Interviewer: The target is an ABM domain-containing protein with this sequence: MTEAVEITTFQLAHGLTMKDFIKANKDINIWLKSQKGFVSRRICERDDGSILDMLIWKSAEDGRRAASGIVTEMAGSPVHAAINQSTVDWTISAVHHTMDG

The starting binder is a nanobody of 124 residues, numbered sequentially along its chain: EVQLVESGGGVVQPGRSLRLSCAASGFTFRNSVMHWVRQAPGKGLEWIGNIYFFGFTQYNPSLKSLVTISRDDSTNTLYLQMNSLRAEDTAIYYCAKSDDWFVDPSDFRTLDYWGKGTLVTVSS

This is the structural model for those sequences.
């Protein structure tokens, strides 16, 4: 199976900071550790203040299955209110090349 | 401006299949959660299902064996495939969207944008 990169970009809900977003993800991070195929997560703030949330999965199928769990199993998470929903851009892409440093 | 235009409705015989389309413009379609809703003559709105930008679909349990929702992000088009149509499936079919990517299905009546609908009549 080929690893996959899930990238989500969005603006935070009005008045929230990166620190608020990280706090809102406490339950998600715990839940992610138990998801089949989860490898790692990096949450970044871009120069314009928007968030780039990057996850590595063992496969795109694992990533898509977890995405469905975010809106079902984790529907009650505070993470949803922390995101300006209309600004979300989501992609998942198979990894074709890896080079570790 | 958001525009949603349904098509593919018409008269169809019971037991047949029909595919409806919804042409979308004025927003980034591939980032949206899209819905189908119908209204039979003299009845209230009935949610059919939705499709998320990551491919996850949810369906009204009473309809899930009869319908399939799909999307083509390259043509900004939402689809509803209906099989084994019955007279009770006669309705105006609407596509709809929210500005939010997460919408509780029970709140579908508050979706932000609706098409004008396309009429499907199931009749011998």
């Amino acid at each position: 199976m080929t690893e996959a990169v899930e990238i989500t970009t969005f603006q935070l809900a009005h008045g929230l900071t990166m620190k608020d977003f990280i706090k809102a993800n406490k339950d998600i991070n715990i839940w992610l550790k138990s998801q089949k195929g989860f490898v790692s997560r990096r949450i970044c703030e871009r120069d314009d203040g928007s968030i780039l949330d990057m996850l590595i999965w063992k496969s795109a199928e694992d990533g898509r299955r977890a995405a469905s769990g975010i809106v079902t199993e984790m529907a009650g998470s505070p993470v949803h209110a922390a995101i300006n929903q209309s600004t979300v851009d989501w992609t998942i892409s198979a990894v074709h090349h890896t080079m570790d440093g | 401006e958001v525009q949603l235009v349904e098509s593919g409705g018409g008269v169809v015989q019971p037991g047949r299949s029909l595919r409806l389309s919804c042409a979308a413009s004025g927003f980034t379609f591939r980032n949206s959660v899209m819905h189908w809703v119908r209204q039979a003559p003299g009845k209230g709105l009935e949610w059919i299902g939705n499709i998320y930008f990551f491919g996850f679909t949810q369906y009204n349990p009473s309809l899930k064996s009869l319908v399939t929702i799909s999307r083509d992000d390259s043509t900004n088009t939402l689809y509803l495939q209906m099989n084994s149509l019955r007279a009770e499936d006669t309705a105006i079919y609407y596509c709809a969207k929210s500005d939010d990517w997460f919408v509780d299905p029970s709140d579908f009546r508050t979706l932000d944008y609706w098409g004008k609908g396309t009429l499907v009549t199931v009749s011998s």

Where do they meet?

Designer: The nanobody's three binding loops, CDR1 to CDR3, cover a site running from target Ala67 to Ala75 and across Gln85, Val88 and the strand residues Asp89 and Trp90. All structures and effects described here are computed predictions, unconfirmed by experiment.

Interviewer: The first substitution is Asp100Asn in CDR3, where the aspartate rests against target Gln85. What happens?

Designer: Predicted affinity increases, and this design becomes the current lead. Asn100 only grazes Gln85, while binder Phe102 gains contact with target His80. Removing the charge may lower the cost of taking this position out of water.

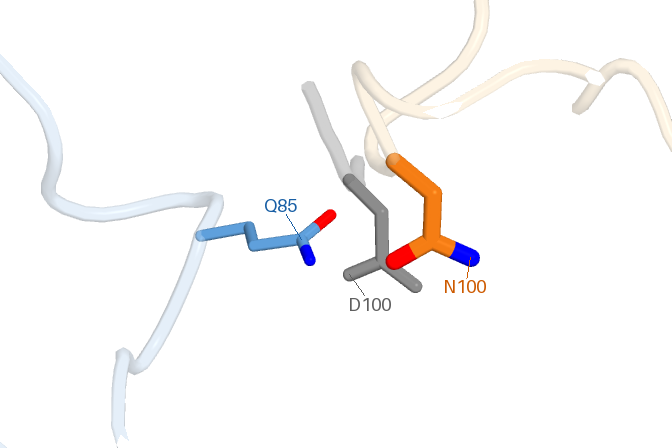
Asp100Asn beside target Gln85, with the old side chain in gray, the new one in orange and target residues in blue. Each close-up shows one of several predicted models, with close polar atoms joined by dashes; the text follows the consensus of the predictions, so the two can differ.

Interviewer: In CDR2, Phe53 lies against target Trp90. What does Phe53Ile do?

Designer: The predicted effect is negative. Isoleucine still reaches Trp90, but a branched side chain probably matches that flat indole less well than a ring does.

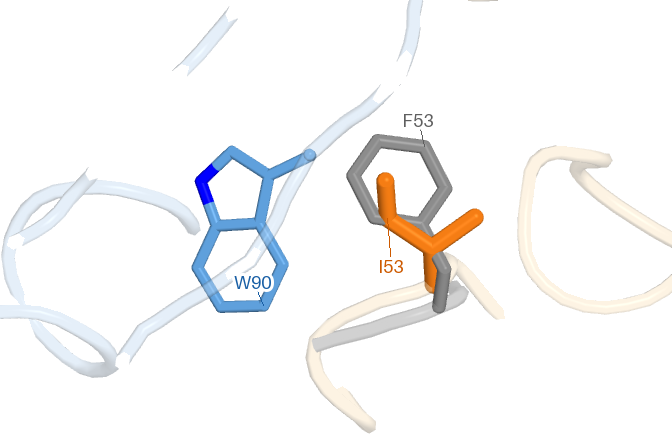
Phe53Ile beside target Trp90.

Interviewer: And Phe53Tyr, at that same contact with Trp90?

Designer: Predicted affinity decreases, so Phe53 stays. Tyrosine touches target Val88 as well as Trp90. Binder Asn100 settles against target Gln85, and binder Trp101 reaches target Ile70 while trading its backbone hydrogen bond to Gln85 for another hydrogen bond with that residue. That trade, or burial of the hydroxyl, may outweigh the added contacts.

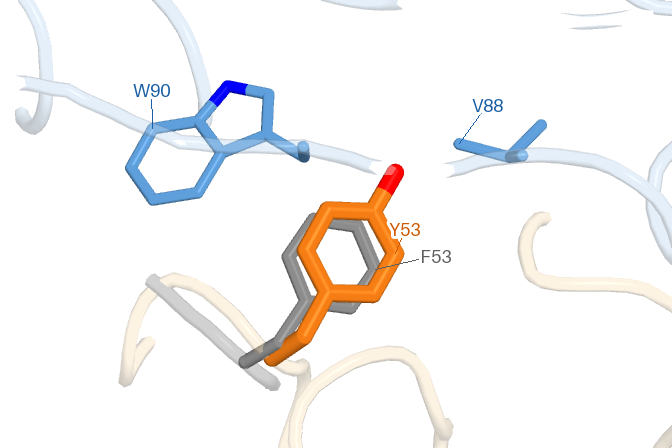
Phe53Tyr with target Val88 and Trp90.

Interviewer: Its neighbor Phe54 sits among target Ala67, Ser68, Val71 and Trp90. How does Phe54Gly fare?

Designer: Predicted affinity decreases sharply, and the binder can no longer be placed reliably. Glycine presumably leaves the space between helix and strand empty, and may also loosen the loop.

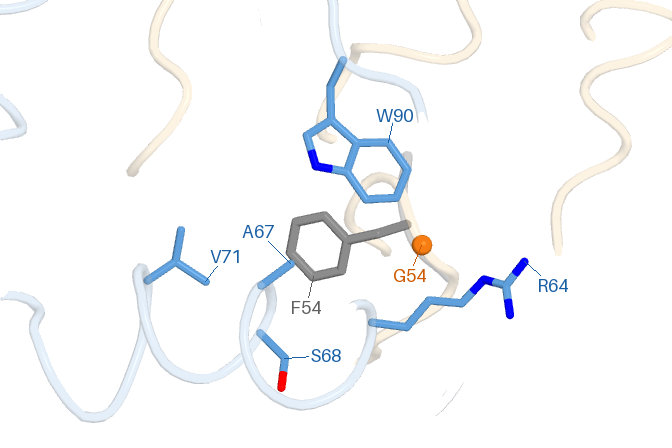
Phe54Gly with target Arg64, Ala67, Ser68, Val71 and Trp90.

Interviewer: Trp101 in CDR3 contacts target Gln85 and Val88, with a backbone hydrogen bond to Gln85. What about Trp101His?

Designer: Predicted affinity is about the same, and the current lead stands. Histidine makes only a glancing contact with Gln85, which suggests that tryptophan's full bulk is dispensable.

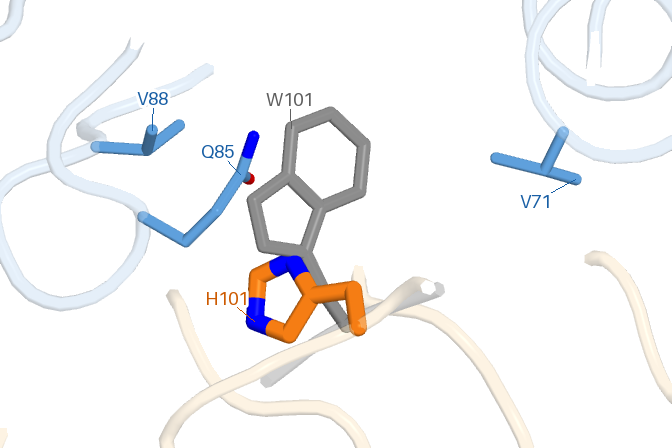
Trp101His with target Val71, Gln85 and Val88.

Interviewer: What if Trp101Arg replaces that same ring against Gln85 and Val88?

Designer: Here the predicted effect is negative. Arginine touches both residues, but the backbone hydrogen bond is gone. Histidine lacks that bond too, so the likelier cause is a flexible, charged chain in place of an aromatic ring.

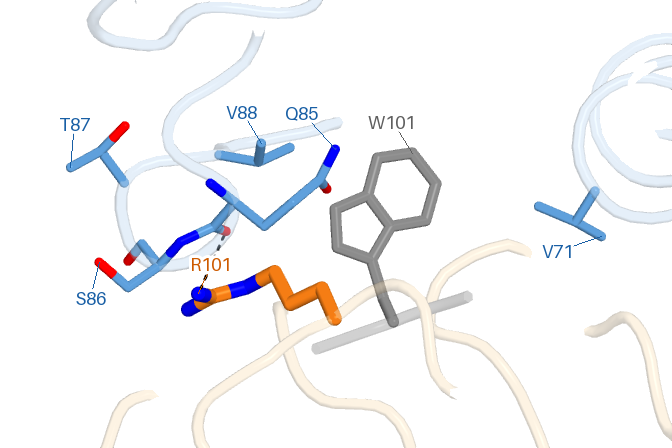
Trp101Arg with target Val71, Gln85, Ser86, Thr87 and Val88.

Interviewer: Back at Phe54, between the target's helix and Trp90, what comes of Phe54Gln?

Designer: A large decrease in predicted affinity, with no dependable arrangement of the complex. Taken with glycine, this suggests that the position needs a large, mostly nonpolar surface, which an amide cannot supply.

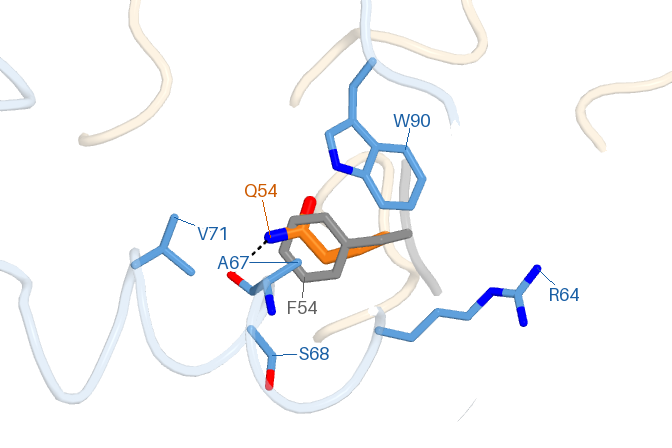
Phe54Gln with target Arg64, Ala67, Ser68, Val71 and Trp90.

Interviewer: Arg30 in CDR1 forms a salt bridge with target Asp89. How does Arg30Tyr compare?

Designer: Predicted affinity decreases. Tyrosine lies against Asp89 and hydrogen bonds to it, but a neutral hydroxyl probably cannot replace the attraction between opposite charges.

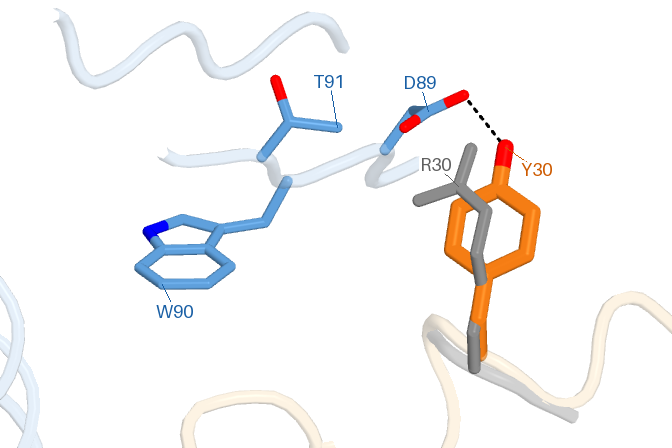
Arg30Tyr with target Asp89, Trp90 and Thr91.

Interviewer: Ser106 in CDR3 has no consistent contact with the target. What does Ser106Gly do?

Designer: The predicted effect is neutral, and serine stays. Glycine has no lasting contact either. Binder Asn100 gains packing against target Gln85, and binder Phe102 a backbone hydrogen bond to it, without an evident net benefit.

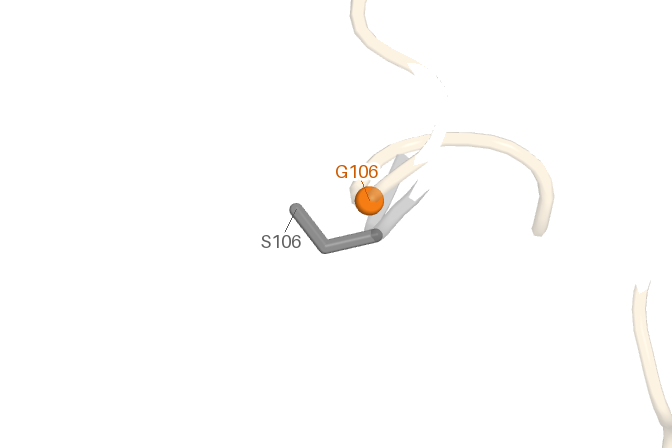
Ser106Gly, with no target residue near enough to be drawn.

Interviewer: Asp99, in the same loop, just brushes target Gln85 and Ser86. And Asp99Thr?

Designer: Predicted affinity is essentially unchanged, so the substitution is not kept. Threonine brushes only Gln85. This position seems too peripheral for the swap to matter.

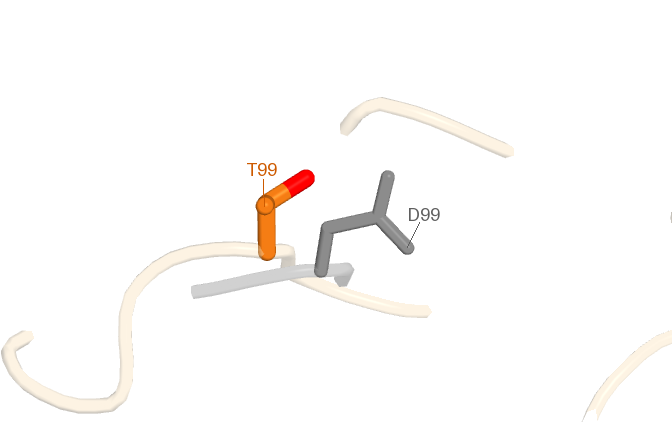
Asp99Thr, with no target residue close enough to appear.

Interviewer: In the current lead, Phe102 of CDR3 touches target Ile70, Val71 and His80. What follows from Phe102Leu?

Designer: The predicted effect is positive, and Leu102 joins Asn100 in the current lead. Leucine keeps Val71 and His80 and meets target Ala75 in place of Ile70. A smaller, branched hydrophobic side chain may fit this patch more comfortably than a rigid ring.

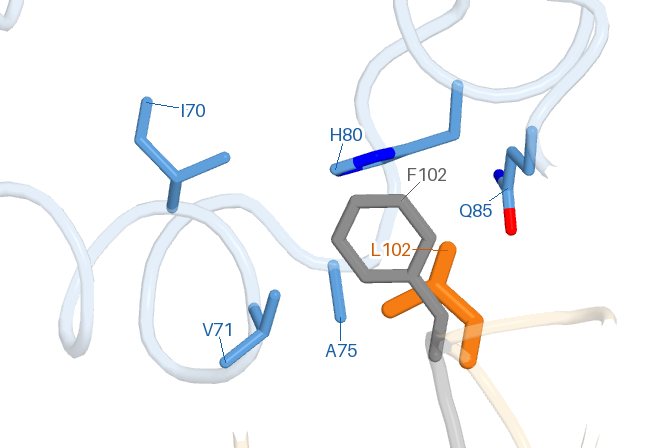
Phe102Leu with target Ile70, Val71, Ala75, His80 and Gln85.

Interviewer: Binder Asn100 is in faint contact with target Gln85. With Leu102 in place, what does the reversal Asn100Asp do?

Designer: Predicted affinity decreases greatly. Aspartate sits more fully against Gln85, so closer contact alone is no guide. Both directions of this swap favor the neutral amide, consistent with a penalty for partly burying a negative charge.

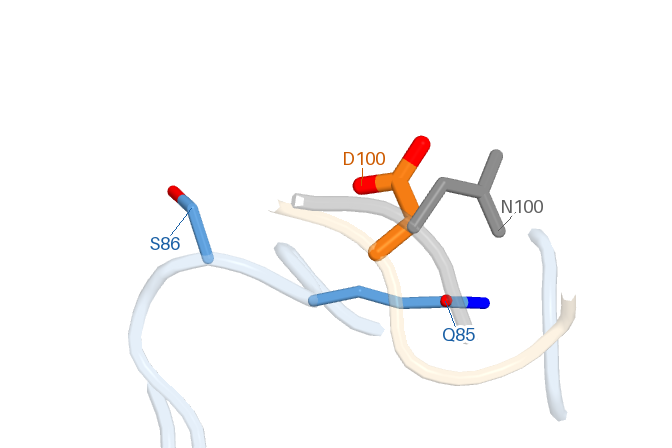
Asn100Asp with target Gln85 and Ser86.

Interviewer: Tyr52 in CDR2 leans on target Val71. What is the result of Tyr52Lys?

Designer: The predicted effect is strongly negative, and the binder's placement becomes uncertain. Val71 is central to a nonpolar patch, where lysine's charge would probably be poorly accommodated. Losing the ring may contribute too.

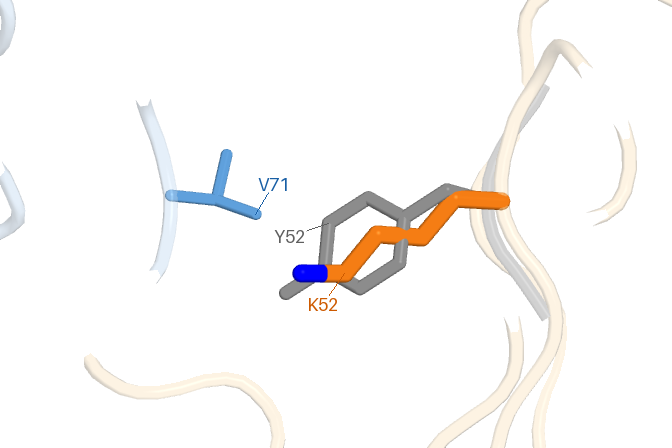
Tyr52Lys laid onto the earlier design's pose, beside target Val71.

Interviewer: Returning to Arg30 and its salt bridge with target Asp89, what about Arg30Asp?

Designer: Predicted affinity decreases steeply, leaving no trustworthy pose to inspect. Aspartate would face another negative charge, so repulsion is a likely cause. The order fits that reading: positive arginine, then neutral tyrosine, then negative aspartate.

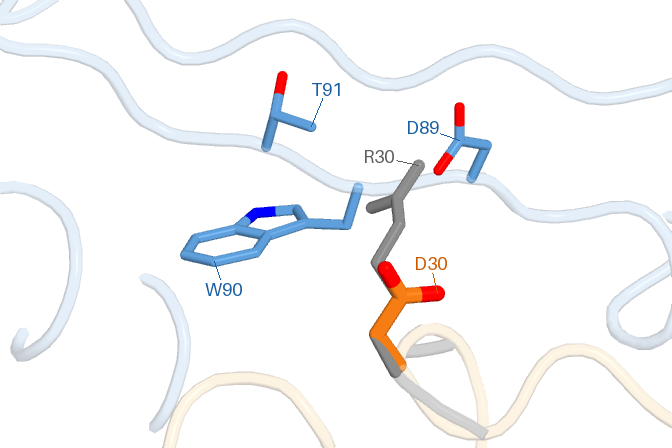
Arg30Asp laid onto the earlier design's pose, with target Asp89, Trp90 and Thr91.

Interviewer: Binder Trp101 now hydrogen bonds to target His80, besides its backbone bond to Gln85 and its packing against Gln85 and Val88. How does Trp101Ile fare?

Designer: Its predicted effect is negative. Isoleucine contacts target Val71 and Gln85, but loses Val88 and both hydrogen bonds. Hydrophobicity alone seems insufficient here, and like arginine, isoleucine lacks the ring that histidine retains.

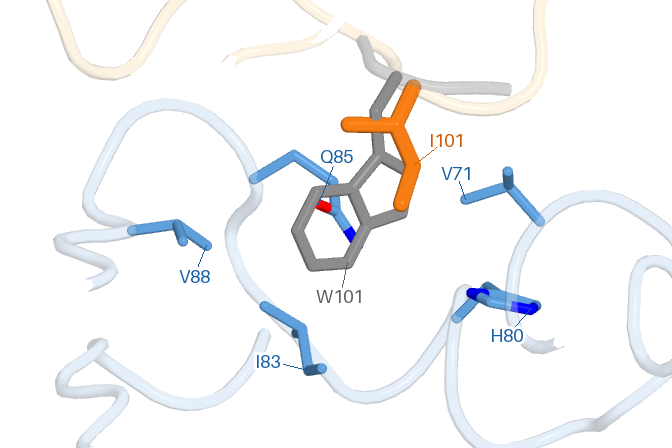
Trp101Ile with target Val71, His80, Ile83, Gln85 and Val88.

Interviewer: Phe54Trp changes the residue touching target Ala67, Ser68, Val71 and Trp90. What happens?

Designer: Predicted affinity holds about level, and the current lead keeps Phe54. Tryptophan preserves those contacts, reaches target Arg64 and hydrogen bonds to Ser68. Either aromatic side chain appears to fill the space, though the contacts do not explain why the additions bring no gain.

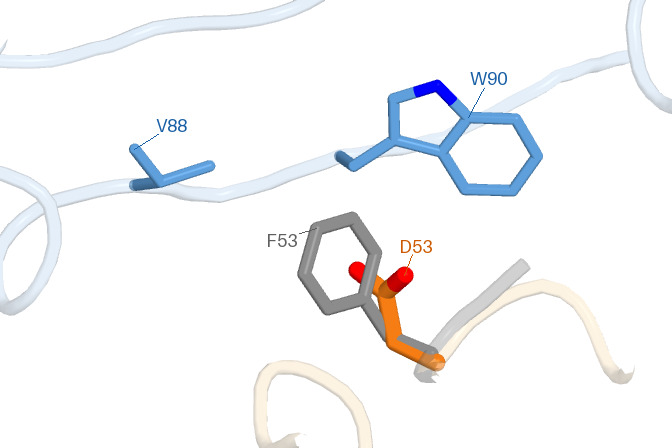
Phe53Asp laid onto the earlier design's pose, with target Val88 and Trp90.

Interviewer: That leaves Phe53Asp, which in order comes just before Phe54Trp and replaces the ring against target Trp90. How does it compare with the same current lead?

Designer: The predicted effect is large and negative, and no reliable pose emerges. A short, charged side chain is probably a poor partner for the indole. Since isoleucine and tyrosine also fall short, position 53 seems to prefer a plain phenyl ring, whereas position 54 accepts the larger ring of Phe54Trp.

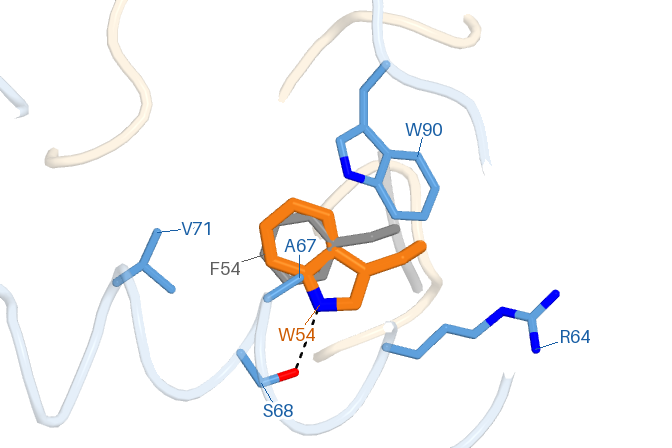
Phe54Trp with target Arg64, Ala67, Ser68, Val71 and Trp90.

Interviewer: Binder Leu102 nestles against target Val71, Ala75 and His80. What does Leu102Tyr do?

Designer: Predicted affinity decreases. Tyrosine retains only His80, giving up the nonpolar contacts with Val71 and Ala75. Both aromatic residues seen here trail leucine, suggesting that the patch suits a compact aliphatic shape.

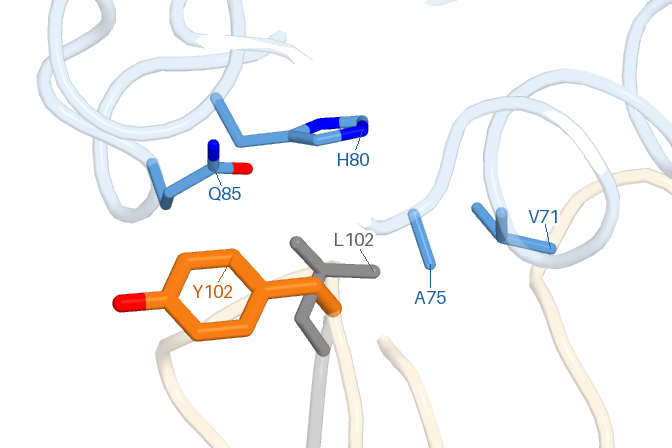
Leu102Tyr with target Val71, Ala75, His80 and Gln85.

Interviewer: And Trp101Tyr, where tryptophan lies against target Gln85 and Val88 and has hydrogen bonds to His80 and Gln85?

Designer: Predicted affinity increases, making this the current lead. Tyrosine keeps those interactions and adds packing against target Val71 and His80, while binder Leu102 gains a backbone hydrogen bond to Gln85. A smaller ring that can still hydrogen bond may let the loop seat more closely.

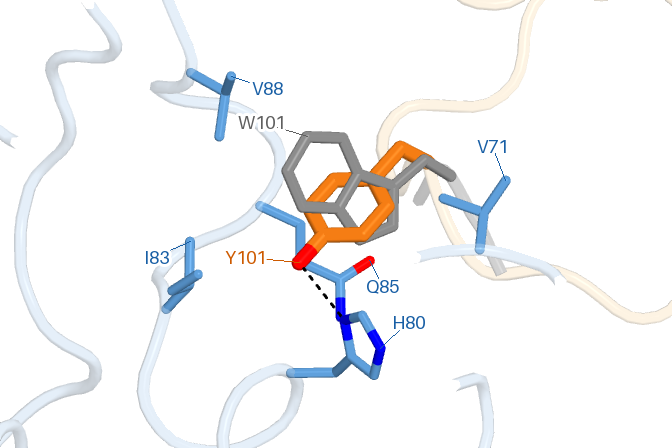
Trp101Tyr with target Val71, His80, Ile83, Gln85 and Val88.

Interviewer: Which design comes out best overall?

Designer: The one carrying Asp100Asn, Trp101Tyr and Phe102Leu, three adjacent substitutions in CDR3. Its predicted affinity is far above that of the starting design, and its interface is modelled with confidence. Its sequence is: EVQLVESGGGVVQPGRSLRLSCAASGFTFRNSVMHWVRQAPGKGLEWIGNIYFFGFTQYNPSLKSLVTISRDDSTNTLYLQMNSLRAEDTAIYYCAKSDNYLVDPSDFRTLDYWGKGTLVTVSS

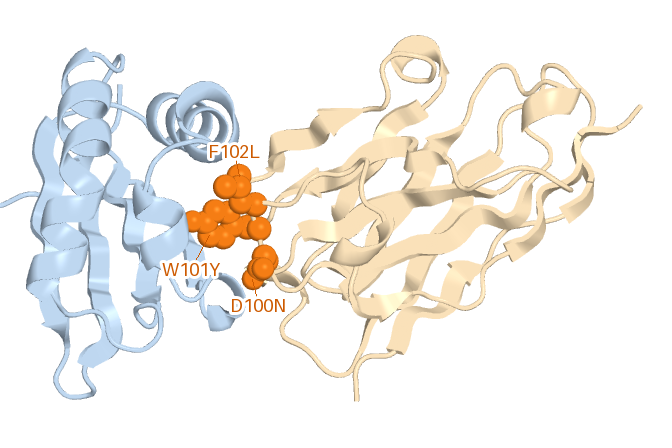
The whole final complex, with the target in pale blue, the binder in pale orange and the side chains that differ from the start as orange spheres.

Interviewer: So what does this target want from a binder?

Designer: The predictions favor an aromatic CDR2 over target Val71 and Trp90: tyrosine at 52, phenylalanine at 53, and phenylalanine or tryptophan at 54. Binder Phe56 also covers target Ser68, Val71 and Thr72, although no substitution tests it. In CDR1, they favor a positive arginine at 30, opposite target Asp89.

In CDR3, they favor neutral asparagine at 100 beside target Gln85, a ring that can hydrogen bond at 101, ideally tyrosine reaching target His80, and a compact hydrophobic leucine at 102. They disfavor negative charge at binder positions 30, 53 and 100, positive charge at 52 and 101, an aromatic ring at 102, and loss of the ring at 52, 53, 54 or 101.